# Editing a minibinder against a methylated-DNA methyltransferase

The target was methylated-DNA--[protein]-cysteine S-methyltransferase from an unclassified Chloroflexota bacterium, possibly a single domain of it. Enzymes of this family repair DNA by moving a methyl group from a damaged base onto their own cysteine.

Target sequence: MNQIAQRFTRVPTRFGELVLLWTPESHRPLVREILLPTPRAAALALQLGPECESGPGEHPDLFRLVEQLAAFCAGVPVDFSLDNLDLTQCRPFHKRVLLADFAIPRGSVTTYGLLARYVGAPGAARAVGSAMANNPFPLVIPCHRTIGSDGRLRGFGGGLPMKRSLLEMEGIELSPAGRVVNPRWYYLG

Starting binder, 67 residues: MRRRYSRADYEAAFEFTGSPNADPNSPEFEAAERVIARYVLREIGPEYARIYLEIWGEEYFLRLLRE

Backbone model:
Amino acid sequence: MNQIAQRFTRVPTRFGELVLLWTPESHRPLVREILLPTPRAAALALQLGPECESGPGEHPDLFRLVEQLAAFCAGVPVDFSLDNLDLTQCRPFHKRVLLADFAIPRGSVTTYGLLARYVGAPGAARAVGSAMANNPFPLVIPCHRTIGSDGRLRGFGGGLPMKRSLLEMEGIELSPAGRVVNPRWYYLG
Amino acid sequence: MRRRYSRADYEAAFEFTGSPNADPNSPEFEAAERVIARYVLREIGPEYARIYLEIWGEEYFLRLLRE
């Protein structure tokens, strides 16, 4: 098999256009990355060109994911599946962190430190932060639900205004100073 | 000239800092974090480096780059 042509699919949302990077496999799409609406995402779509663009209707699994992402960004609770995501690109620690983050329910948050303890790496809050910064599947793996122990949002690939909006859509209150108020902590114990 | 780190160097450092046996107060842990910080800035780019600055803390991240 020669280099499988990288495909992309656009997903319009209230935050701008997501770009799904995926490759066809023998019987289903394999999503390599979900790009948040950033100049990088727009530049990559332009670089790949229209020959690489596919509509969501080409595959039922792709159509379902596109509809779920659009609904999620509109504030609808969605039960995502990992079935079409290429997690093999993630090394073991990275994958452990992403899978633990995937389990964080809507309306809850955790901290980088709590998540680090949960995955068996106490004291590795910055390593968890690295894993979140390199999350290839934001929204589906809800890295926006991981915040600082002081309640500050810290970083997010789509920028802090988007992280704030996502948390607020999930029923999480932030103070005017940008700290989460009365959080429901996941992985606390 | 500063050492250029490969993708493999970065991945090893990343996995080490997530190891249950890694001591976060050790010189080896800080050296691994330095590898991560320098690789992110030099090889991935400033957009991602800014995310690390925000998550890790600016003073700490910049200190790793200076050394």

The site spanned helices and loops of the target, mainly around R91–R96, G120–N134 and R154–L160. All structures and binding outcomes here were predicted by computer, and none was measured.

Each variant was made from the best design so far, called the parent sequence, and compared with it. Edits always refer to the binder. The starting design could not be placed on the target with confidence.

## 1. Variant I44L

The binder carrying I44L was predicted to far outperform the parent sequence in binding the target. The complex now had a well-defined arrangement, although L44, in helix 2, only grazed target N134. So faint a contact hardly explains the gain. Leucine suits helices better than β-branched isoleucine and may have steadied the binder's fold. I44L was carried forward.

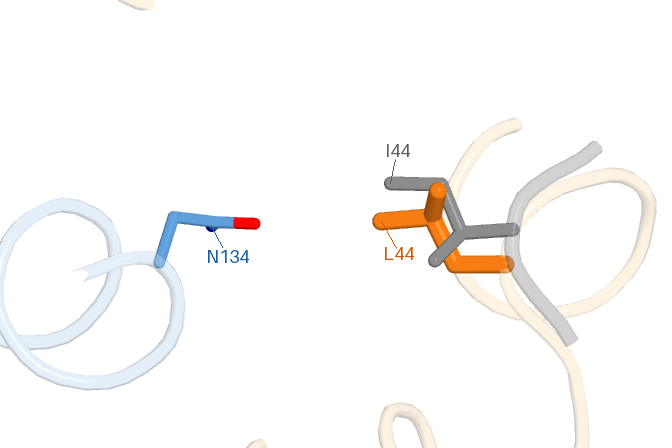
I44L beside target N134, with the old side chain gray, the new one orange and target residues blue. Only one of the repeated predictions is pictured each time, with dashes for its possible hydrogen bonds; a bond that most other predictions lack is treated as absent in the text.

## 2. Variant F14L, G18N, P24N

Against the target, the F14L, G18N, P24N form was predicted to perform far worse than the parent sequence. It had no reliable placement. In helix 1, F14 had nestled against target F93, H94, S130 and A131, while G18 lay near F93, R96, A121 and A127. The loop residue P24 had rested on target G123. Losing the aromatic ring or crowding the glycine's space could each have hurt, but the effects cannot be separated. The edits were dropped.

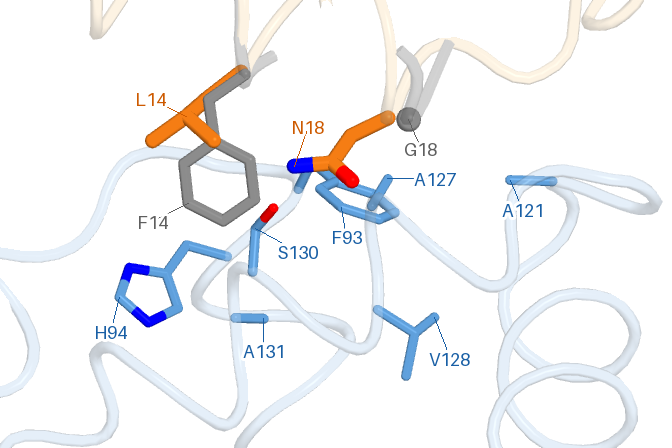
F14L and G18N, laid onto the earlier design's pose, with target F93, H94, A121, A127, S130 and A131.

## 3. Variant T17I, Y52V, Y60R

Predicted engagement of the target by the T17I, Y52V, Y60R variant waned. In helix 1, I17 sat more snugly against target A127 than threonine had. In helix 3, however, V52 lost the tyrosine's hydrogen bond to target N134 and most of its contact with S130 and A133. In helix 4, R60 put a positive charge beside target R126. Either change may have outweighed the added packing, and the variant was set aside.

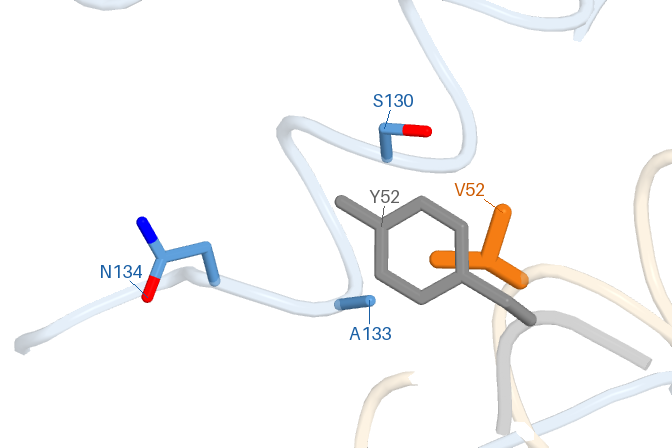
Y52V with target S130, A133 and N134.

## 4. Variant F14Y, E15D, Y60F

Adding F14Y, E15D and Y60F was expected to make binding about the same. Y14 kept most of the phenylalanine's contacts, and F60 still lay against target R126. In helix 1, the shorter D15 gave up glutamate's hydrogen bonds to the backbone of target F93 and H94 but formed a salt bridge with R91. Preserving the rings and the charge may have preserved the fit. The parent sequence stayed.

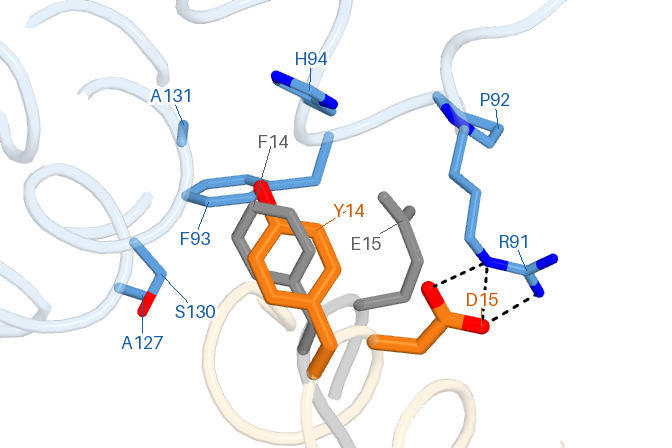
F14Y and E15D among target R91, P92, F93, H94, A127, S130 and A131.

## 5. Variant P20T, P24L, I55S

With P20T, P24L and I55S, the binder was predicted to fall far short of the parent sequence. Its position on the target became uncertain. In helix 3, I55 had fitted against target Y112, G129 and G155, a patch that small, polar serine would cover poorly. Removing the prolines near target G120 and G123 may also have loosened the binder's loop. No edit was tested alone, and none was kept.

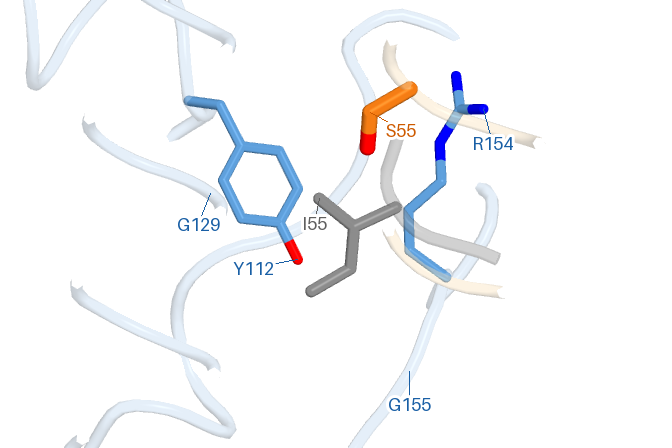
I55S with target Y112, G129, R154 and G155.

## 6. Variant E15Q

The E15Q form was predicted to perform worse against the target than the parent sequence. E15 had lain along target R91, P92 and F93, hydrogen-bonding to the backbone of F93 and H94. Q15 made just a hydrogen bond to R91. Backbone NH groups at the start of a helix welcome a negative charge, which probably favored glutamate here. E15 was retained.

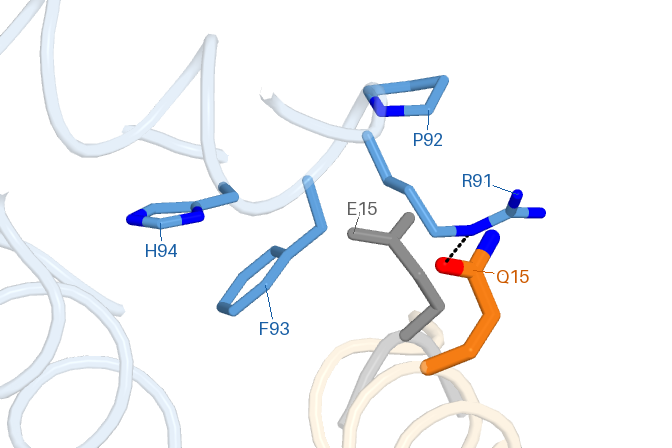
E15Q with target R91, P92, F93 and H94.

## 7. Variant E15Y, P20Y, W56Q

Modelled engagement by the E15Y, P20Y, W56Q variant weakened. The binder moved to a different position, with Y15 against target R10 and P12, Y20 near T13 and R14, and Q56 near E67. In helix 3, W56 had leaned on target R126 and hydrogen-bonded to its backbone. Losing this anchor together with E15 plausibly dislodged the binder. The edits were discarded.

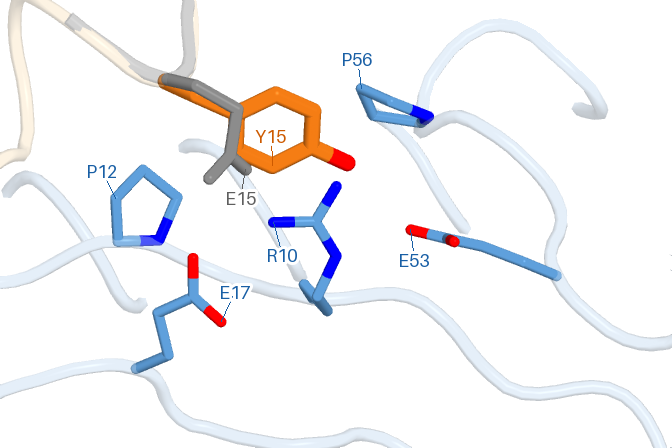
E15Y, with the old binder laid onto the new pose, near target R10, P12, E17, E53 and P56.

## 8. Variant Y10F

Adding Y10F was expected to make binding much tighter. In helix 1, Y10 had hydrogen-bonded to target N134, whereas F10 only brushed it. The contacts do not explain the gain, but they show that a hydrogen bond need not be an asset: a hydroxyl must shed water to form one. Y10F joined the parent sequence.

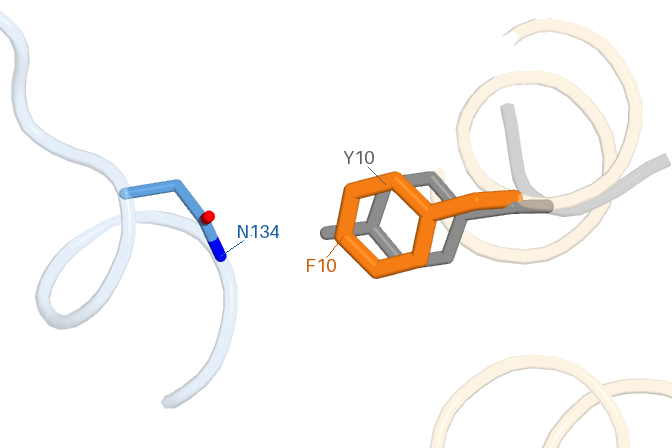
Y10F beside target N134.

## 9. Variant R7K, A8E, Y48Q

The binder carrying R7K, A8E and Y48Q was predicted to outperform the parent sequence. In helix 3, Y48 had only skimmed the target, while Q48 hydrogen-bonded to target N134 and the backbone of A133. In helix 1, E8 approached target R91, and the unchanged E11 gained a salt bridge with that arginine. Position 7 made no lasting contact before or after. Better polar pairing probably helped, though no single edit can take the credit. All three were carried forward.

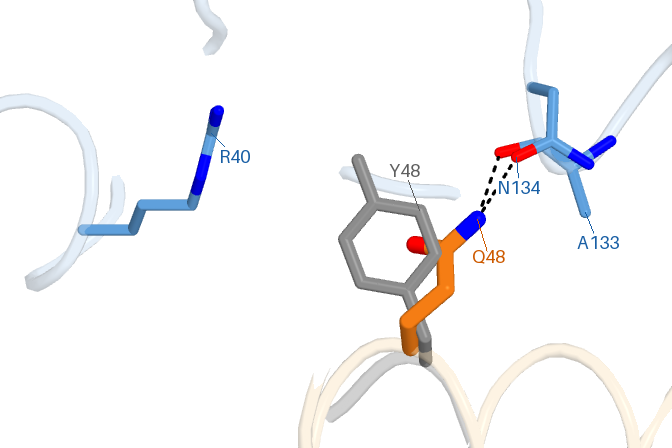
Y48Q with target R40, A133 and N134.

## 10. Variant L44I

Against the target, the L44I form was predicted to do worse than the parent sequence. Both side chains merely grazed target N134, so contacts again offered no explanation. Leucine had now been favored in two backgrounds, consistent with a role in the binder's own structure. L44 remained.

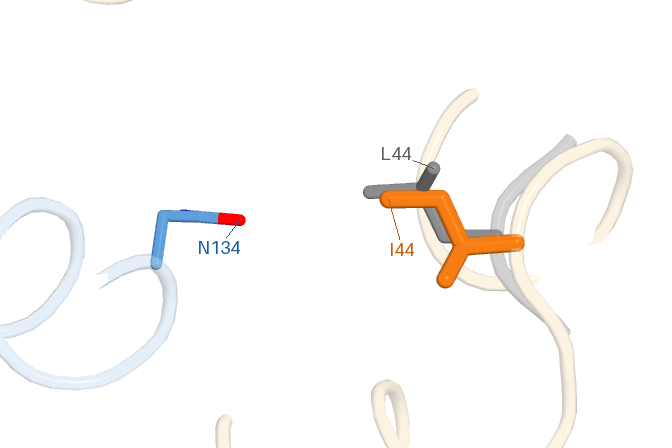
L44I beside target N134.

## 11. Variant E54Q

Predicted engagement by the E54Q variant persisted essentially unchanged. Glutamate and glutamine at this helix 3 position both rested on target G155, suggesting that the contact did not need a charge. The edit was not adopted.

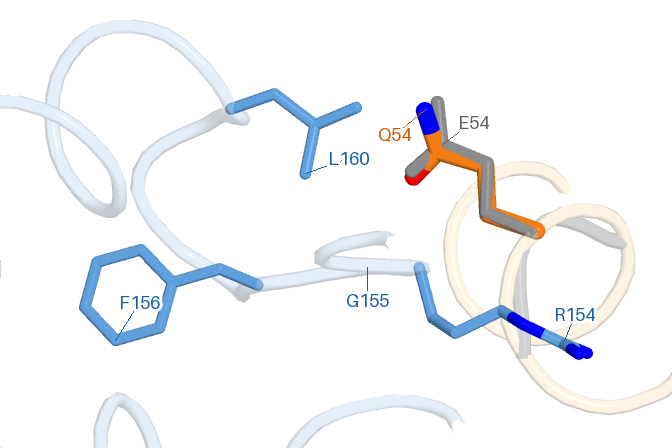
E54Q with target R154, G155, F156 and L160.

## 12. Variant F29Y, L53M

Adding F29Y and L53M was expected to tighten binding. In helix 2, F29 had lightly touched target R126, and Y29 was equally tentative against A124 and A127. Position 53, in helix 3, had no persistent target contact with either side chain. The contacts leave the gain unexplained. Both edits were kept.

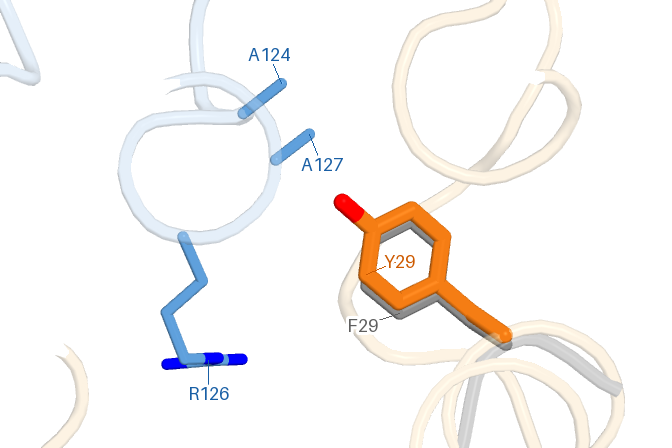
F29Y with target A124, R126 and A127.

## 13. Variant E15Q, E54L

With E15Q and E54L, the binder was predicted to roughly match the parent sequence. Q15 held the hydrogen bond to the backbone of target F93 but not H94, and binder E11 lost its salt bridge with R91. L54 lay against target R154 as well as G155. That extra packing may have offset the cost of E15Q seen in variant 6, although the background had also changed. Neither edit was taken up.

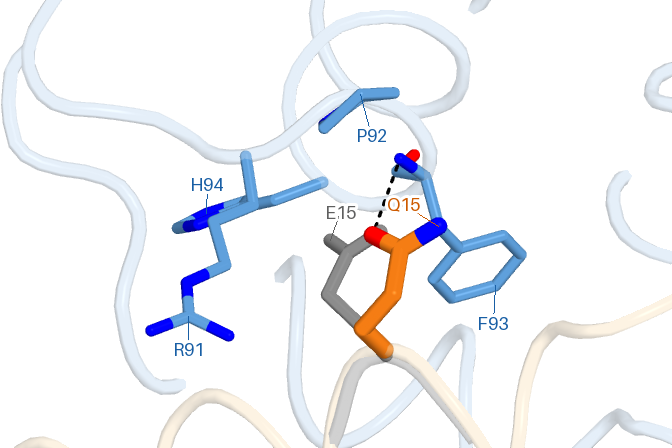
E15Q among target R91, P92, F93 and H94.

## 14. Variant P20H

The P20H form was predicted to bind on a par with the parent sequence. P20 had skimmed target G120, and H20 hydrogen-bonded to its backbone. At the interface's edge, such a bond may simply replace one to water. P20 stayed.

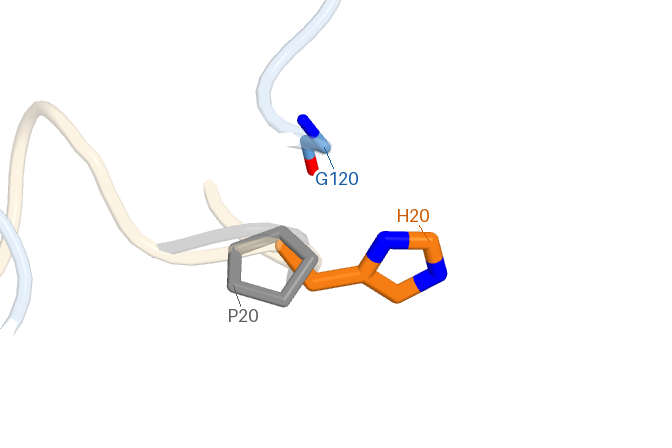
P20H beside target G120.

## 15. Variant P20I, Q48V, Y52H

Computed engagement by the P20I, Q48V, Y52H variant fell sharply. I20 stayed in light contact with target G120. V48 could not reproduce glutamine's hydrogen bonds to target A133 and N134, while H52 kept the bond to S130 but lost that to N134. Leaving N134 without these partners is a likely cause, though the edits were not separated. None was kept.

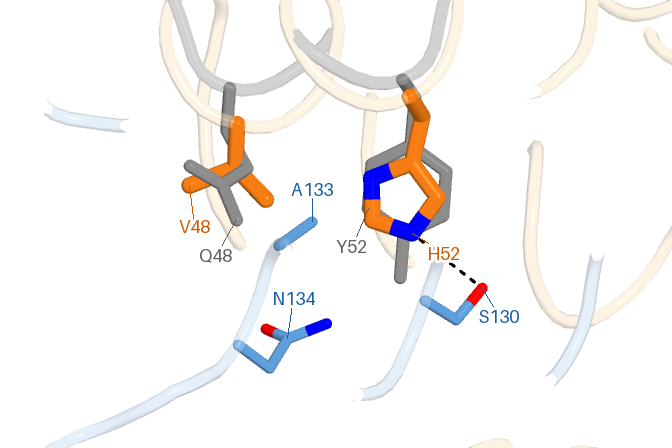
Y52H and Q48V with target S130, A133 and N134.

## The resulting design

The best design was variant 12, combining R7K, A8E, Y10F, F29Y, I44L, Y48Q and L53M. It had a confidently modelled interface and was predicted to bind far better than the start.

Final sequence: MRRRYSKEDFEAAFEFTGSPNADPNSPEYEAAERVIARYVLRELGPEQARIYMEIWGEEYFLRLLRE

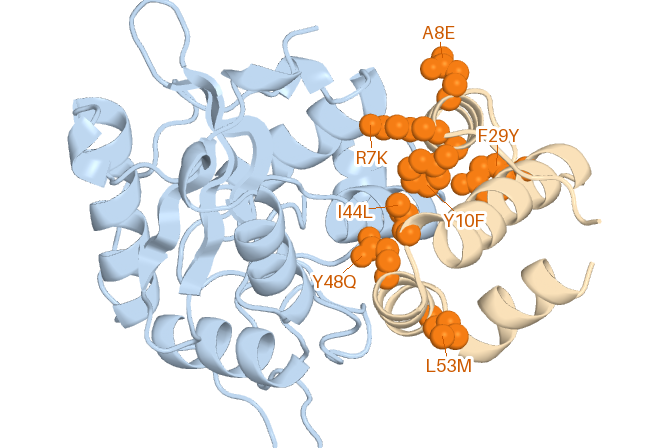
The whole final complex, with the target pale blue, the binder pale orange and side chains that differ from the start as orange spheres.

## What the predictions favor

Binder helices 1 and 3 carried most of the interface. In helix 1, the predictions favor an aromatic ring at 14 against target F93 and H94, and acids at 8, 11 and 15 around target R91 and the neighboring backbone. In helix 3, they favor Q48 and Y52 as hydrogen-bond partners for target N134, with hydrophobic I51 and I55 over the target's glycine-rich surface around G155. Target R126 was met by binder W56, Y60 and the salt-bridging E33.

Phenylalanine at 10 and leucine at 44 gave the clearest predicted gains despite little contact, while positions 20 and 54 tolerated some change. The predictions argue against tyrosine at 10, isoleucine at 44 and neutralizing E15 alone. Less certainly, since these edits came in groups, they discourage shrinking residues 14, 52, 55 or 56, placing valine at 48, replacing G18 or P24, and putting a positive charge beside target R126.